A binder for this site must cover the exposed faces of helices on which aromatic and aliphatic side chains lie among charged and polar ones, burying nonpolar surface without stranding a charge. The helices belong to the bacterial small ribosomal subunit protein bS20, and the binder is a nanobody. Nothing here is measured: the structures are predictions, and every binding outcome is inferred from them.

Target sequence: MDRHAQQFKRERQDKKRRERNIAAMSKLRSAVKNVLASSKQDEAEKLYKDAVSIIDKAAGKGLIKKNTAARRKSRITRHLNSLA

Starting nanobody: QVQLVESGGGSVQAGGSLRLSCVASGDVSRIKQYGWFRQAPGKEREGVAALIRLFGKTYYADSVKGRFTVSLDNAKNTVYLQMNSLKPEDTALYYCAAANIIILDPWDEEKYQYWGQGTQVTVSA

This is the structural model for those sequences.
């Protein structure tokens, strides 16, 4: 097998992985932002459920640390509770 | 305004089972969390189990893990506590509690807004 072909394939896969991680972090930040911008109870609950799922998946993949995930969830939980 | 009514308490021998029910009525659509607490004679009230309605996420005190199960029937607005492998140490007055918020520390009694009257569970040796 050509060593240059294997090395090139590896570099291409590394780039795709980085792009997926950047997109995942952008999605997470947007989910948190959407909860914090919401003001209606039913809308906020739907956005909150979505955001918690995104945060937990990111923590499970190691994209964010457990403490970071906990802080993000606490912040959006306080927001949801303020609308009660 | 929310009202909580517990039922299902009684006397049972050690190793037995009981199922407690808590029927919520009134403005129940706002409820986000339920909790079960208990108070044994001469002891402080303590948290037993809790459930976040939105996710169905449950929490248990270490003393009851694997033996008790909390569940919710949304259609009936009824929270259950299935108590298996009961011990004399489980003897207590059991209270249902609810809140319109998500309580991060599920044992923080002060955050629960609504409380039932309690149902007695007595476990004999």
């Amino acid at each position: 097998m050509d060593r240059h072909a294997q090395q090139f394939k590896r570099e291409r896969q590394d780039k795709k992985r980085r792009e997926r991680n950047i997109a995942a972090m952008s999605k997470l930040r947007s989910a948190v932002k959407n909860v914090l911008a919401s003001s209606k109870q039913d809308e906020a609950e739907k956005l909150y459920k979505d955001a918690v799922s995104i945060i937990d998946k990111a923590a499970g993949k190691g994209l964010i640390k457990k403490n970071t995930a906990a802080r993000r969830k606490s912040r959006i939980t306080r927001h949801l509770n303020s609308l009660a | 305004q929310v009202q909580l009514v517990e039922s299902g308490g009684g006397s049972v021998q050690a190793g037995g089972s009981l199922r407690l029910s808590c029927v919520a009525s009134g403005d129940v659509s706002r409820i986000k969390q339920y909790g079960w607490f208990r108070q044994a004679p001469g002891k402080e009230r303590e948290g037993v189990a809790a459930l976040i309605r939105l996710f169905g996420k449950t929490y248990y005190a270490d003393s009851v893990k694997g033996r008790f199960t909390v569940s919710l029937d949304n259609a009936k607005n009824t929270v259950y506590l299935q108590m298996n492998s009961l011990k004399p140490e489980d003897t207590a007055l059991y209270y249902c509690a609810a809140a319109n918020i998500i309580i991060l520390d599920p044992w923080d009694e002060e955050k629960y807004q609504y409380w039932g009257q309690g149902t007695q569970v007595t476990v004999s040796a």

Residues are numbered sequentially along each chain, not by an antibody scheme. Each variant is made from and compared with the template, the best design so far, and replacements are always in the binder.

The first variant is F55M, in CDR2, where the phenylalanine lies against target Y48, K49 and V52. Predicted affinity is higher, and F55M enters the template. Methionine keeps target Y48 and V52 but gives up K49, so a flexible chain may fit this nonpolar patch more easily than a rigid ring.

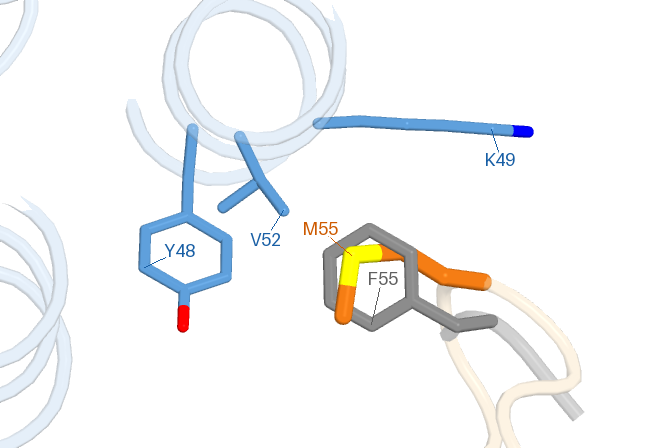
F55M beside target Y48, K49 and V52, with the old side chain gray, the new one orange and target residues blue. The close-ups each come from a single predicted structure, whose polar contacts are dashed; the text follows the consensus of the predictions, so the two can differ.

L104E puts a charge in place of a CDR3 leucine that touches target S74 and T77. Predicted binding is about the same, and the template stays. Glutamate loses target T77 but touches and hydrogen-bonds to S74, perhaps an even trade.

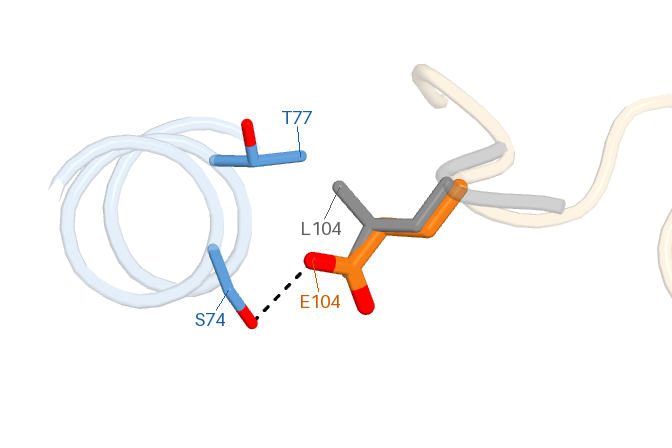
L104E with target S74 and T77.

I102G removes a CDR3 side chain that rests on target Y48 and T77, at a residue with a backbone hydrogen bond to target N81. The predicted loss is large. The nanobody can no longer be placed reliably, probably because glycine offers no nonpolar bulk and loosens the loop.

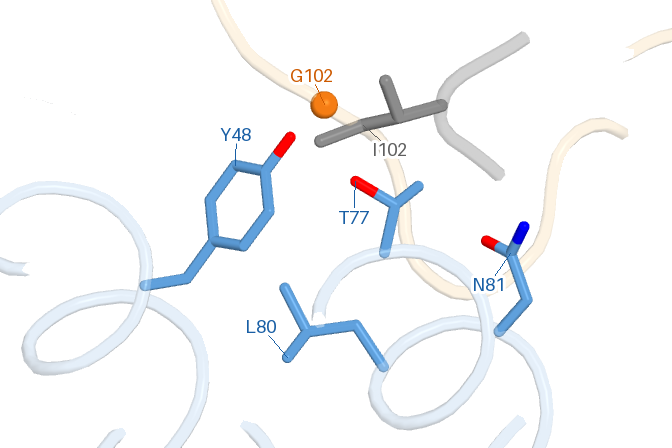
I102G with target Y48, T77, L80 and N81.

In CDR1, K32R replaces a lysine that lies along target E45 and L80 and forms a salt bridge with E45. The replacement is predicted to be harmless, with no real gain, and is not kept. Arginine preserves these contacts and adds a hydrogen bond to the backbone of target L80, so either cation seems to serve.

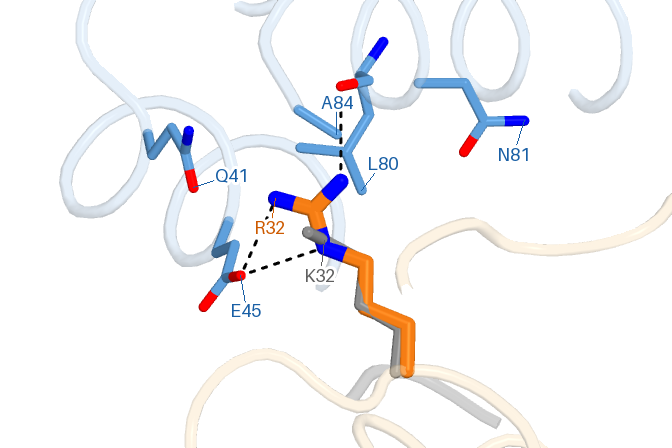
K32R near target Q41, E45 and L80.

N100I+I102N alters two CDR3 residues: N100 grazes target A84, while I102 spans target Y48 and T77. This variant is predicted to bind far worse. I100 has no lasting contact, and N102 adds a hydrogen bond to target N81 but leaves Y48 and T77. Other contacts shift too, with binder K32 losing target L80 and binder K57 pairing with target D56. The new polar bonds apparently do not repay the lost packing, though neither replacement is isolated.

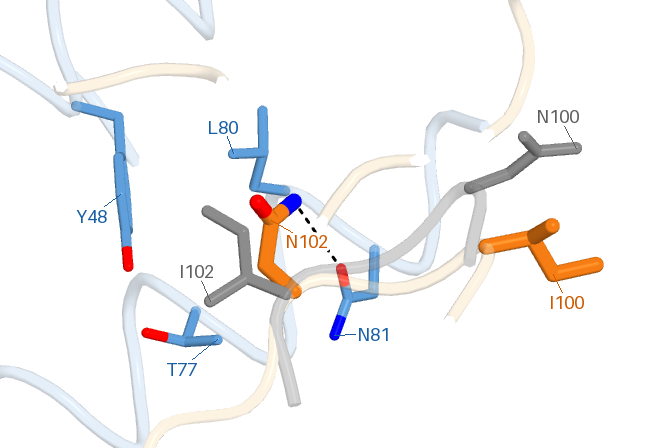
N100I+I102N with target Y48, T77, L80 and N81.

I102F offers a larger nonpolar group where isoleucine meets target Y48 and T77. The predicted effect is strongly negative. No dependable binding arrangement emerges, which suggests that shape matters here as well as hydrophobicity.

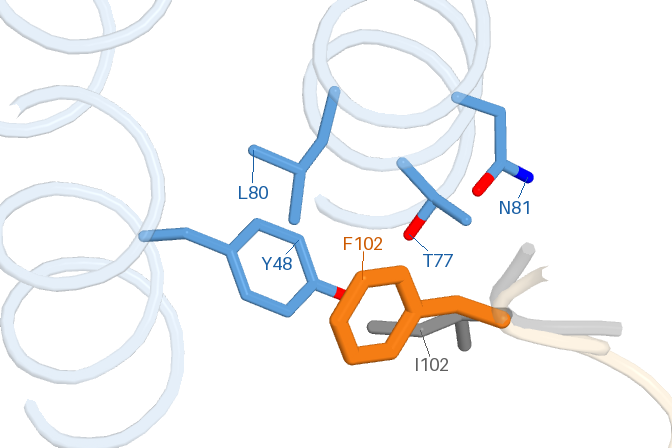
I102F with target Y48, T77, L80 and N81.

In R30D+N100V+I101T+L104Q, the old R30 and N100 only brush target A84, I101 contacts target N81, and L104 contacts target S74 and T77. Predicted affinity is much lower. The complex is too uncertain to read. Making two nonpolar CDR3 contacts polar could be responsible, as could the charge reversal in CDR1.

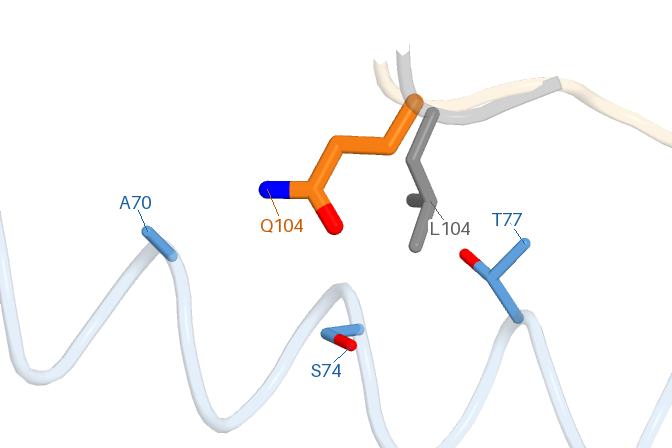
L104Q near target A70, S74 and T77, with the variant laid onto the template's pose.

L54I+M55L+I102T+L104M spans two loops. In the template, L54 touches target E45 and K49, M55 target Y48 and V52, I102 target Y48 and T77, and L104 target S74 and T77. The result is a large predicted loss. I54 trades target K49 for Y48, L55 adds target K49 and M104 adds target K73, but T102 loses target Y48 and binder K32 loses target L80. The smaller, more polar residue at 102 is a plausible cause.

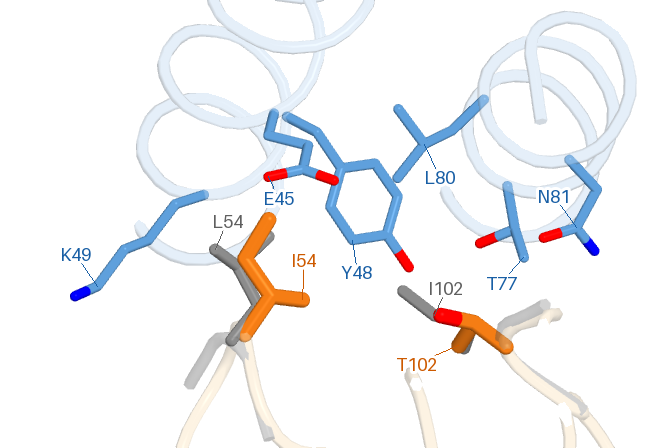
I102T and L54I with target E45, Y48, K49 and T77.

L54V+M55L+D105P+Q113K changes the same CDR2 pair, which covers target E45, Y48, K49 and V52, plus two CDR3 residues without stable target contacts. It is predicted to bind better and becomes the template. V54 adds target Y48 and L55 adds target K49, while binder L104 leaves target S74 and T77. P105 and K113 stay off the target. Closer CDR2 packing or a loop stiffened by proline could explain the gain, but the four replacements cannot be separated.

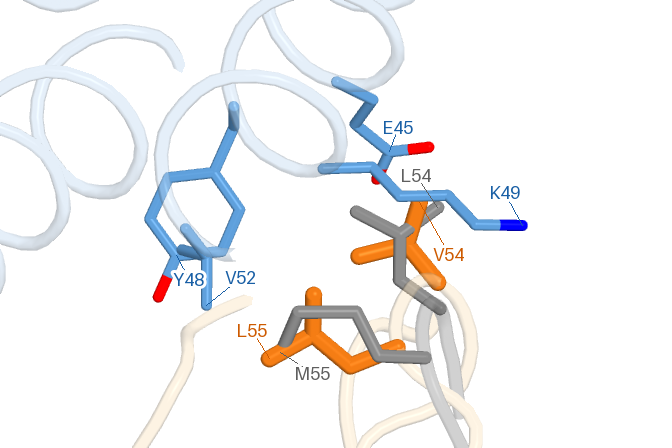
L54V and M55L with target E45, Y48, K49 and V52.

N100I+L104E replaces an asparagine that skims target A84 and a leucine that now has no regular partner. The pair is predicted to be helpful and is carried forward. I100 still only skims target A84, E104 makes no lasting contact, and binder K57 now lies near the like-charged target K73. These contacts do not explain the gain.

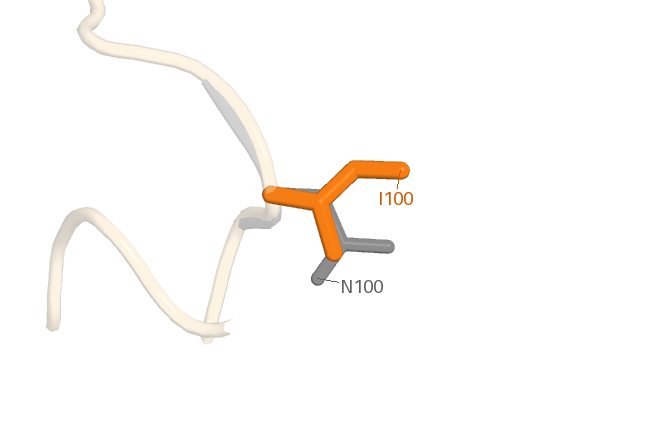
N100I, with no target residue close enough to be drawn.

L55R+I102R puts arginine in place of the leucine on target Y48, K49 and V52 and the isoleucine on target Y48 and T77. Predicted affinity is far lower. The model finds no convincing placement, plausibly because long cations suit neither the nonpolar patch nor the target lysines around it.

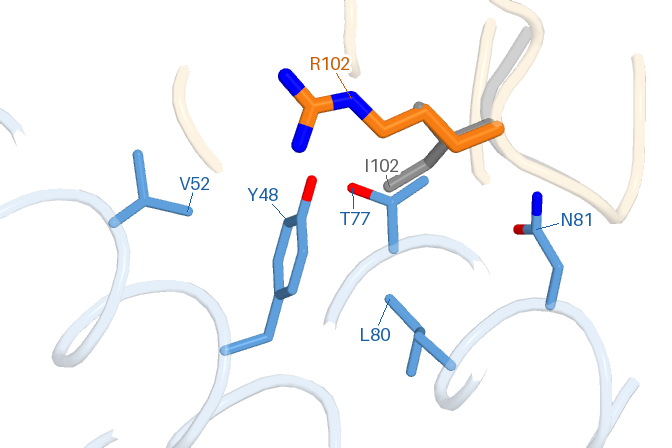
I102R near target Y48, T77 and N81, with the variant laid onto the template's pose.

K32D+R53N+V54I+L55Y changes both residues that now form salt bridges with target E45, of which K32 also hydrogen-bonds to target Q41 and touches L80. It also changes the CDR2 pair over target Y48 and K49. The combination is predicted to be very harmful. No trustworthy complex results. Removing both cations and bringing an acid toward target E45 is a likely cause, though the bulkier pair may contribute.

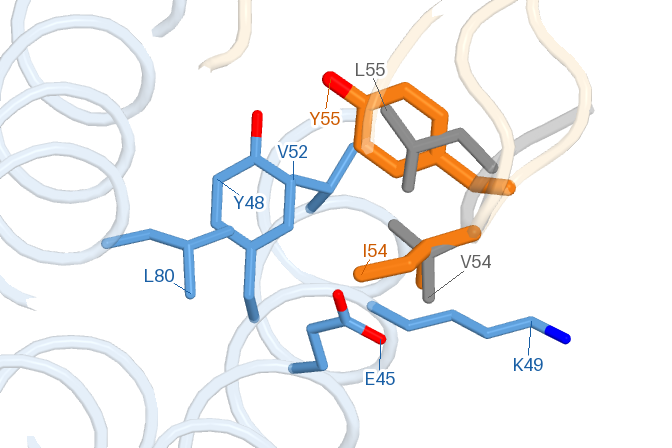
L55Y and V54I near target E45, Y48, K49 and V52, with the variant laid onto the template's pose.

I31V+R53K+V54I+I102V keeps each residue's chemical class. I31 has no consistent contact, R53 pairs with target E45, V54 touches target E45, Y48 and K49, and I102 touches target Y48 and T77. The predicted effect is negative. K53 loses the salt bridge, I54 keeps only target Y48, V102 no longer reaches that tyrosine, and binder K32 loses its bond to target Q41. Small changes in reach seem to add up.

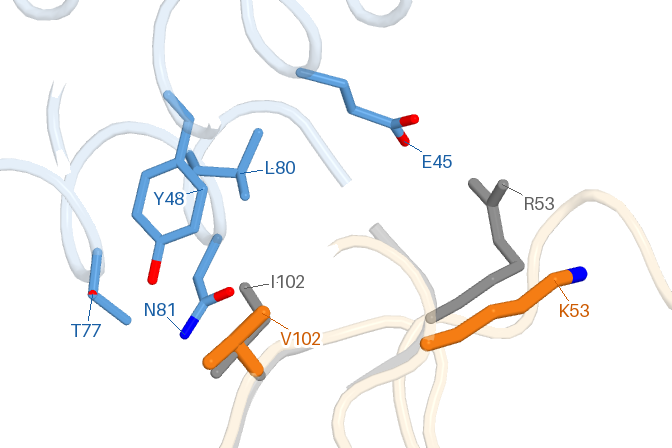
I102V and R53K with target E45, Y48, T77 and N81.

W107F shrinks a CDR3 aromatic residue that does not steadily touch the target. Predicted affinity is essentially unchanged, and the template keeps tryptophan. Phenylalanine also stays clear of the target, which probably explains the tolerance.

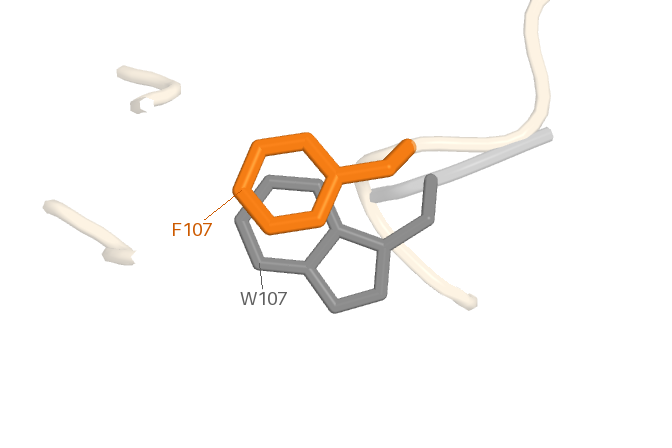
W107F, with no target residue near enough to be shown.

V54I+L55F enlarges the valine on target E45, Y48 and K49 and the leucine on target Y48, K49 and V52. A predicted loss follows. F55 keeps leucine's partners, and I54 exchanges packing against target K49 for a backbone hydrogen bond to it. Binder K57 moves away from target K73, but binder K32 loses its packing and salt bridge with target E45, so the added bulk may shift the nanobody unfavorably.

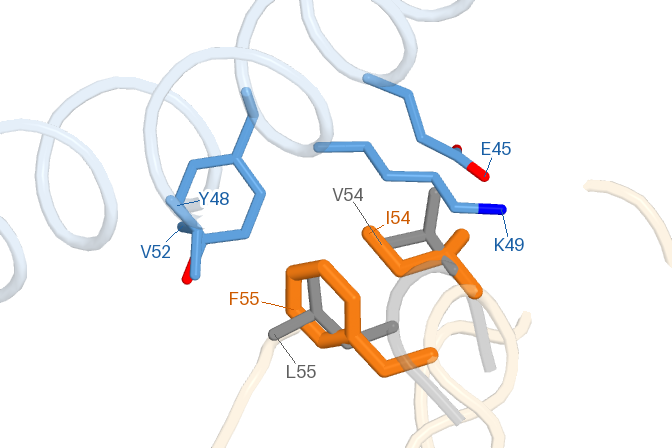
V54I+L55F with target E45, Y48, K49 and V52.

V54I+L55H again changes the pair covering target E45, Y48, K49 and V52. It is predicted to bind worse. I54 retains valine's contacts, while H55 holds only target V52, suggesting that a polar ring covers this patch less well than leucine.

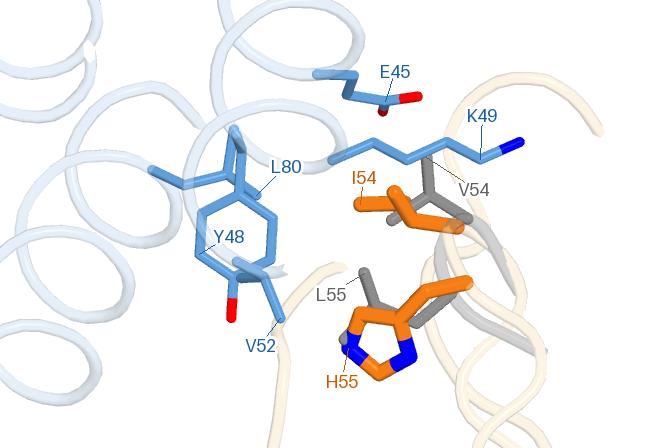
V54I+L55H with target E45, Y48, K49 and V52.

K32R+I102S replaces the lysine at target Q41, E45 and L80 and the isoleucine at target Y48 and T77. Predicted affinity is much lower. There is no reliable complex to inspect. Since K32R alone is neutral in an earlier template, the small, polar serine is the likelier cause.

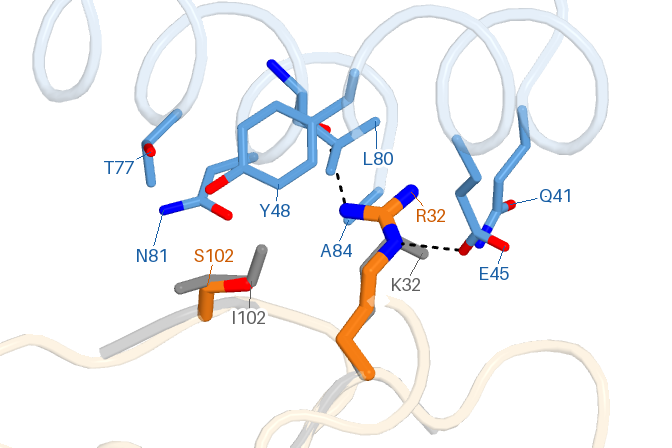
K32R+I102S with target Q41, E45, Y48, T77 and L80.

I102F returns on the current template, where isoleucine still contacts target Y48 and T77. The predicted loss is again large. This time the ring settles against target E45, Y48, L80 and N81 and the backbone hydrogen bond survives, but target T77 is lost. Binder K32 stops packing against target E45 and L80, and binder V54 leaves target Y48, so the ring appears to crowd out its neighbors.

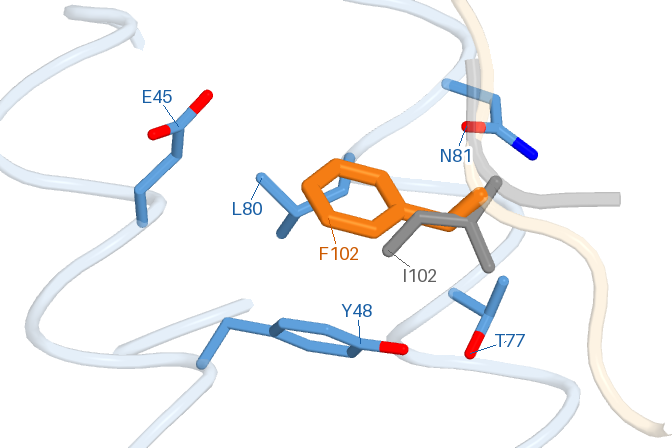
I102F with target E45, Y48, T77, L80 and N81.

The best design overall carries L54V+F55L+N100I+L104E+D105P+Q113K. It is predicted to bind far better than the starting nanobody, and its interface is modelled with confidence.

Final sequence: QVQLVESGGGSVQAGGSLRLSCVASGDVSRIKQYGWFRQAPGKEREGVAALIRVLGKTYYADSVKGRFTVSLDNAKNTVYLQMNSLKPEDTALYYCAAAIIIIEPPWDEEKYKYWGQGTQVTVSA

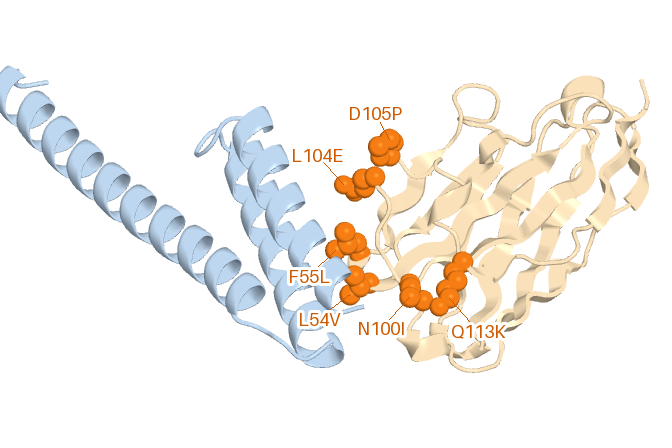
The whole final complex, with the target pale blue, the binder pale orange and side chains that differ from the start as orange spheres.

The predictions favor a binder that surrounds target Y48 with aliphatic side chains and meets target E45 with positive charge. The clearest preference is for isoleucine at binder position 102, spanning target Y48 and T77 with a backbone hydrogen bond to N81, which binder I101 also touches. Every variant with a smaller, polar, charged or aromatic residue at 102 is predicted to bind worse, although only glycine and phenylalanine are tested alone.

In CDR2, the predictions favor valine at 54 with leucine at 55, covering target E45, Y48, K49 and V52. Methionine also outperforms phenylalanine at 55, and variants that introduce a ring or arginine there, or isoleucine at 54, all show predicted losses, always alongside other replacements. Target E45 is best served by lysine or arginine at binder position 32 and arginine at 53. Binder position 104 accepts glutamate and 107 accepts phenylalanine. The changes to avoid are those that uncover target Y48, break the salt bridges to target E45, or add bulk that displaces neighboring contacts.